# Shaping an antibody Fv against Psb28

The target is the photosystem II reaction center Psb28 protein from Synechocystis sp.

Target sequence: AEIQFSKGVAETVVPEVRLSKSKNGQSGMAKFYFLEPTILAKESTDDITGMYLIDDEGEIITREVKGKFINGRPTAIEATVILNSQPEWDRFMRFMERYGAENGLGFSKSE

Starting Fv, with each chain numbered sequentially: VH: QVQLVQSGAEVKKPGASVKVSCKASGYTFTNFYINWVRQAPGQGLEWMGDINSKSGKTQYDKKFQGRVTMTRDTSISTAYMELSRLRSDDTAVYYCARSFRFYNFNFAMGVWGQGTTVTVSS VL: DIQMTQSPSFLSASVGDRVTITCRASQGIEFSLAWYQQKPEKAPKRLIYAASTLSSGVPSRFSGSGSGTEFTLTISSLQPEDFATYYCQQTYSYPFTFGQGTKLEIK

The structures, and the effect of each substitution, are inferred from computational predictions rather than measured.

## The heavy-chain loops and the target's C-terminal region

What happens when heavy-chain p.Phe32Ile and p.Asn52Met are made together?

Result: The mutant underperforms in silico by a wide margin, so the starting design remains the parent, the best design so far. Phe32 rests against target Ala101, whereas Ile32 finds no lasting contact. Met52 touches target Phe107 but gives up Asn52's hydrogen bond to target Glu111. The Fv also shifts on the target, and either substitution could be responsible.

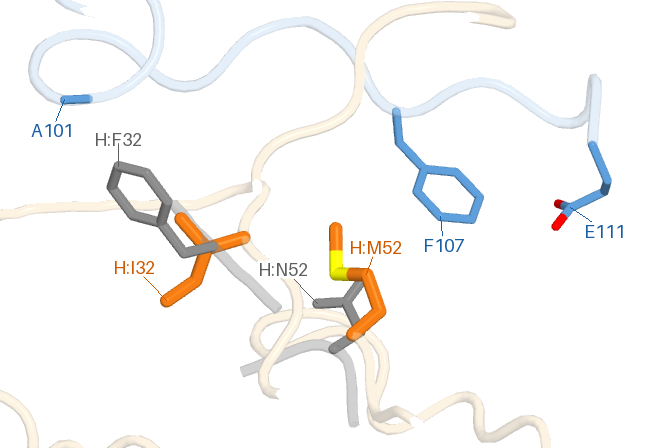
Heavy-chain p.Phe32Ile and p.Asn52Met, with old side chains gray, new ones orange, and target Ala101, Phe107 and Glu111 blue. Throughout, dashed lines are the polar contacts of just the one model drawn; some don't hold up in repeat predictions, and the text doesn't count them.

How does heavy-chain p.Phe100Lys fare alongside p.Arg101Tyr in CDR-H3?

Result: The predicted effect is negative. Lys100 keeps the phenylalanine's contacts and adds hydrogen bonds to the backbone of target Gly100, Asn103 and Gly104. Tyr101 bonds to target Ser108, which arginine only grazes. However, heavy-chain Tyr33 loses its bond to target Glu111, and heavy-chain Phe107 leaves target Met93. These losses, or the cost of partly burying a charge, may outweigh the new bonds.

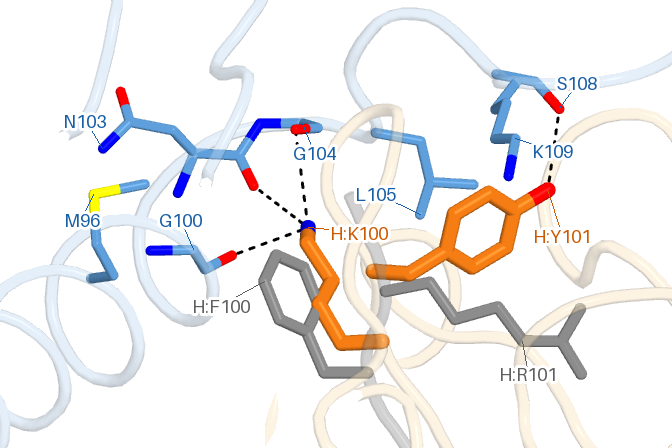
Heavy-chain p.Phe100Lys and p.Arg101Tyr with target Gly100, Asn103, Gly104 and Ser108.

What does heavy-chain p.Phe100Leu do alone?

Result: This mutant outperforms the parent in silico and replaces it. Leu100 still lies against target Gly100 and Leu105, and it also reaches target Glu97. A smaller, branched hydrophobic side chain probably fits this helix surface better than a rigid ring.

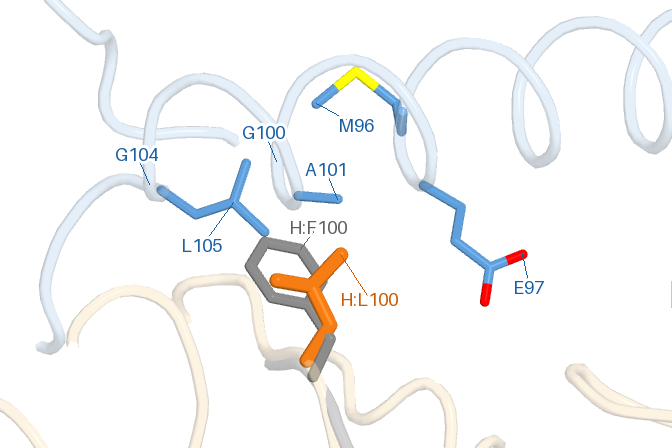
Heavy-chain p.Phe100Leu with target Glu97, Gly100 and Leu105.

## The target's helix and neighbouring strand

What follows from heavy-chain p.Tyr33Lys with p.Phe105Trp?

Result: The predicted effect is strongly negative. Lys33 turns a hydrogen bond with target Glu111 into a salt bridge, and Trp105 adds target Trp89 to the existing Leu19 and Met93 contacts. Meanwhile, heavy-chain Leu100 and Phe102 both lose target Leu105. The larger ring may displace the loop, though its effect cannot be separated from the lysine's.

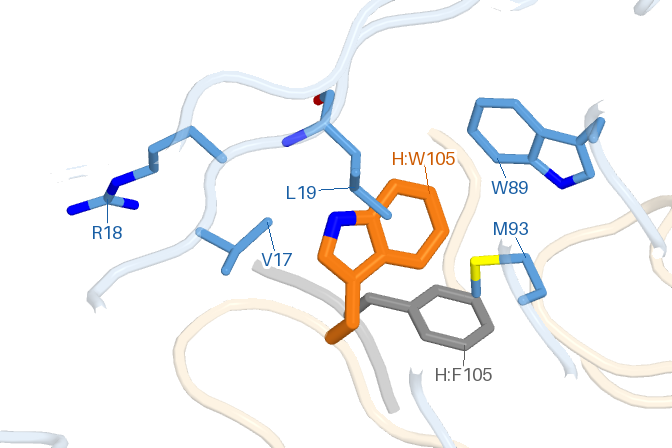
Heavy-chain p.Phe105Trp with target Leu19, Trp89 and Met93.

How do heavy-chain p.Asn31Ser and p.Phe107Leu compare with the parent?

Result: They underperform heavily in silico. Ser31 preserves the hydrogen bond to the backbone of target Ala101 and adds another to Gly104. Heavy-chain Phe107 spans target Met93, Met96 and Glu97, but leucine reaches only Glu97. Aromatic rings pair well with methionine, so that lost packing is a plausible cause, although neither substitution is tested alone.

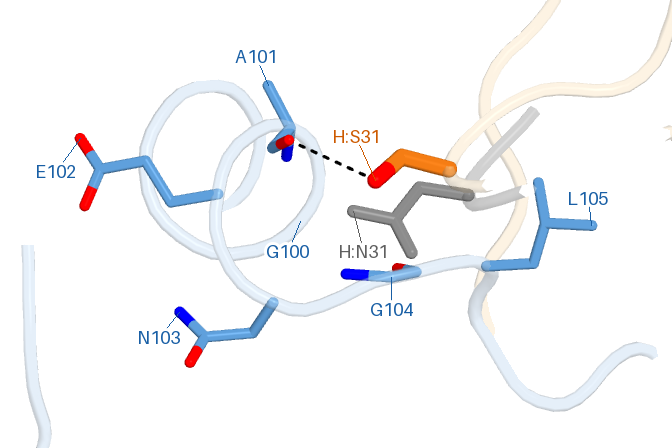
Heavy-chain p.Asn31Ser with target Ala101 and Gly104.

What is the effect of heavy-chain p.Asn104Trp?

Result: The prediction is essentially unchanged, and the parent stays. Tryptophan keeps the contact with target Arg18 but lacks asparagine's hydrogen bond to the backbone of target Leu19. Gains elsewhere, such as heavy-chain Tyr33 meeting target Leu105, may compensate.

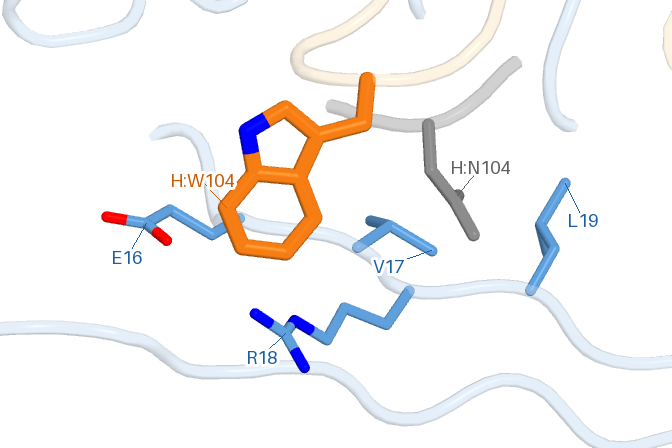
Heavy-chain p.Asn104Trp with target Arg18 and Leu19.

## CDR-H3 at the hydrophobic patch

Where does heavy-chain p.Phe102Met with p.Gly110Asp lead?

Result: The predicted effect is positive, and both substitutions are carried forward. Met102 retains target Leu19, Met96 and Leu105 and adds Val17, perhaps because a flexible side chain settles easily among them. Gly110 has no stable contact, while Asp110 sits near the like charge of target Glu97. The contacts point toward methionine, but the gain belongs to the pair.

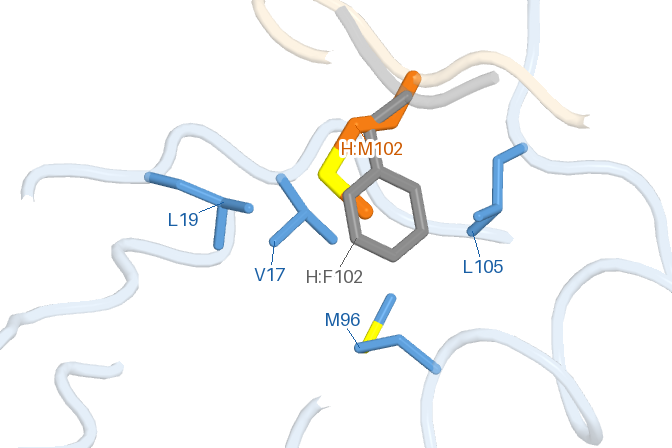
Heavy-chain p.Phe102Met with target Val17, Leu19, Met96 and Leu105.

What if heavy-chain p.Leu100Phe and p.Met102Phe put both rings back?

Result: In silico, the mutant underperforms. Phe100 exchanges target Glu97 for Gly104, and Phe102 holds target Val17 and Met96 but loses Leu19 and Leu105. This agrees with the earlier preference for leucine at position 100, while leaving the contribution of position 102 open.

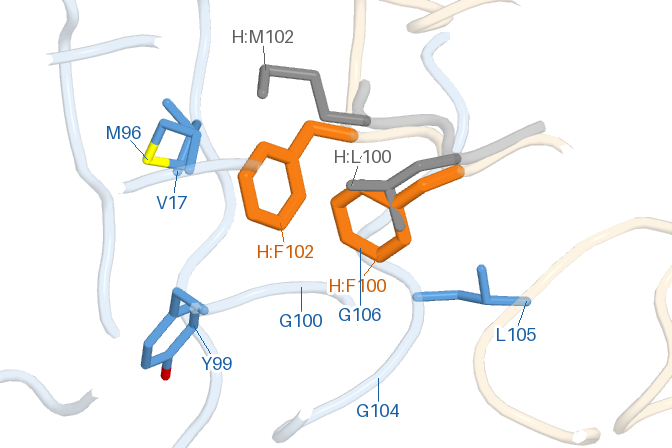
Heavy-chain p.Leu100Phe and p.Met102Phe with target Val17, Met96, Gly104 and Leu105.

## Along the target's strand and tail

How does the design respond to heavy-chain p.Gln59Leu and p.Asn104Leu?

Result: The pair has a negative predicted effect. Gln59 only brushes target Ser110, and Leu59 has no steady partner. Leu104 touches target Lys109, abandoning Arg18 and the backbone bond to Leu19. Since tryptophan loses that bond without a clear penalty, leaving Arg18 or changing position 59 is a likelier explanation.

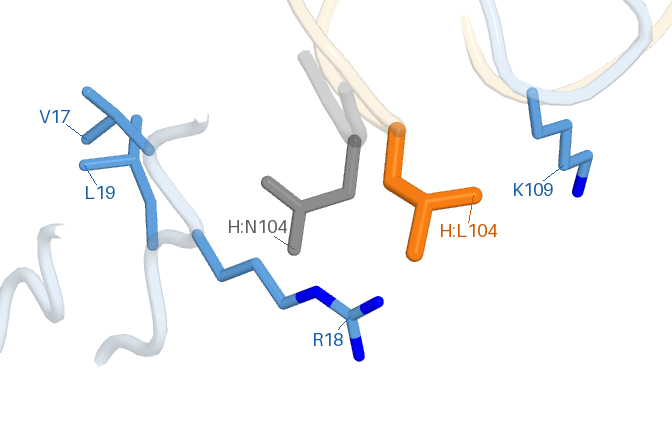
Heavy-chain p.Asn104Leu with target Arg18, Leu19 and Lys109.

What comes of combining heavy-chain p.Tyr103Asn with light-chain p.Phe31Val?

Result: The combination underperforms in silico. Heavy-chain Asn103 stays against target Glu16 and Arg18 and hydrogen-bonds to Glu16, but loses the backbone pairing with target Lys109. Light-chain Phe31 covers target Leu19, Lys21 and Trp89, whereas the short valine scarcely reaches Lys21.

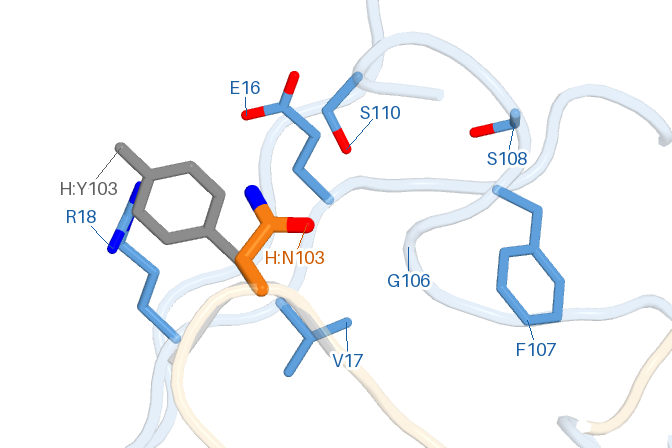
Heavy-chain p.Tyr103Asn with target Glu16 and Arg18.

And what does heavy-chain p.Tyr103Asn do by itself?

Result: It is about level with the parent in silico and is not kept. Asparagine again retains target Glu16 and Arg18, this time bonding to the backbone of target Val17 as the Lys109 pairing disappears. The previous decline therefore probably comes from removing the light-chain Phe31 ring.

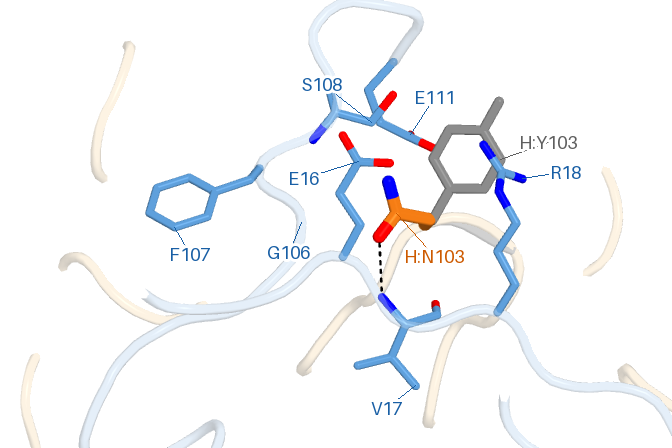
Heavy-chain p.Tyr103Asn with target Glu16, Val17 and Arg18.

## CDR-L2 and CDR-H3

What happens with heavy-chain p.Met102Phe and light-chain p.Thr53Val?

Result: The predicted effect is roughly neutral, so the parent stands. Phe102 keeps all of methionine's partners and adds a backbone hydrogen bond with target Leu105. Val53 still touches target Asp90 and Met93 but cannot make threonine's hydrogen bonds to Trp89 and Asp90. Phenylalanine thus seems tolerable at 102 alongside heavy-chain Leu100, unless the valine masks a cost.

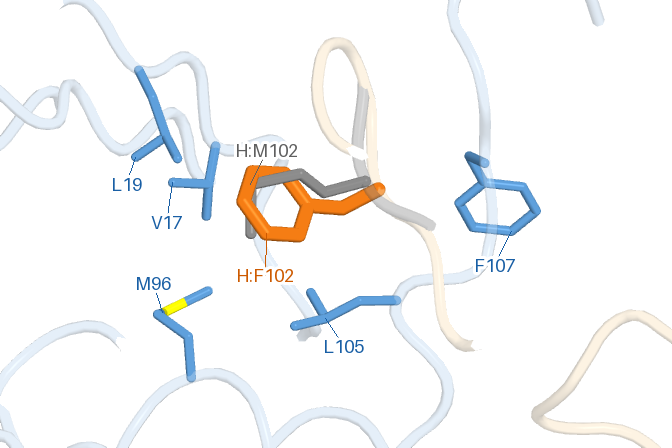
Heavy-chain p.Met102Phe with target Val17, Leu19, Met96 and Leu105.

How does light-chain p.Thr53Val fare with heavy-chain p.Ala108Gly instead?

Result: The mutant slightly outperforms the parent in silico, and both substitutions are kept. Val53 again preserves packing without hydrogen bonds, while neighbouring light-chain Ser52 gains a bond to target Asp90. Neither alanine nor glycine at heavy-chain 108 touches the target consistently. The contacts do not clearly explain this small gain.

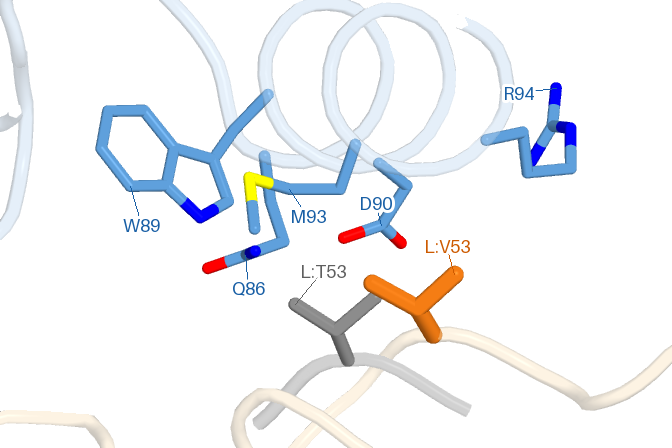
Light-chain p.Thr53Val with target Trp89, Asp90 and Met93.

What does heavy-chain p.Tyr103Arg change?

Result: The predicted effect is slightly negative. Arginine forms a salt bridge with target Glu16 but comes close to the positive target Arg18. It also gives up tyrosine's packing and the backbone pairing with target Lys109. Repulsion and lost packing may together outweigh the salt bridge.

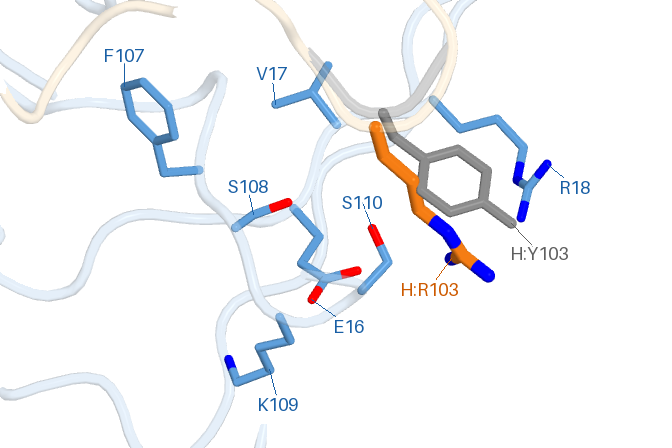
Heavy-chain p.Tyr103Arg with target Glu16, Arg18 and Lys109.

## The whole interface

The best design carries heavy-chain p.Phe100Leu, p.Phe102Met, p.Ala108Gly and p.Gly110Asp, plus light-chain p.Thr53Val. It far outperforms the start in silico, and its interface is predicted with confidence.

Final sequence: VH: QVQLVQSGAEVKKPGASVKVSCKASGYTFTNFYINWVRQAPGQGLEWMGDINSKSGKTQYDKKFQGRVTMTRDTSISTAYMELSRLRSDDTAVYYCARSLRMYNFNFGMDVWGQGTTVTVSS VL: DIQMTQSPSFLSASVGDRVTITCRASQGIEFSLAWYQQKPEKAPKRLIYAASVLSSGVPSRFSGSGSGTEFTLTISSLQPEDFATYYCQQTYSYPFTFGQGTKLEIK

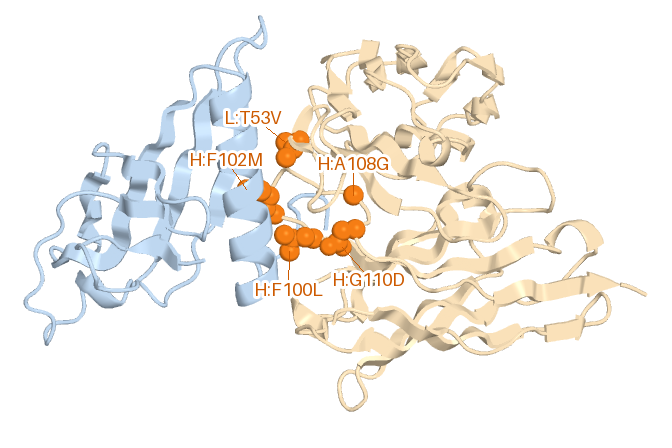
The final complex, with the target pale blue, the Fv pale orange and side chains that differ from the start as orange spheres.

The predictions favor hydrophobic cover over target Val17, Leu19, Trp89, Met93, Met96 and Leu105. In the heavy chain, the clearest preference is leucine over phenylalanine at 100. Methionine suits 102, where phenylalanine may also serve. Phenylalanine looks worth keeping at light-chain 31 and, on the weaker evidence of paired substitutions, at heavy-chain 32, 105 and 107.

Around that core, the favored design places heavy-chain Asn52 against target Glu111, light-chain Arg46 in a salt bridge with target Glu97, and light-chain Ser52 against target Gln86 and Asp90. Heavy-chain 103 accepts tyrosine or asparagine, heavy-chain 104 asparagine or tryptophan, and light-chain 53 threonine or valine.

The predictions discourage shrinking light-chain Phe31, probably heavy-chain Phe107 too, and, more mildly, placing a positive charge beside target Arg18. They also caution against adding a hydrogen bond or salt bridge at the expense of existing packing.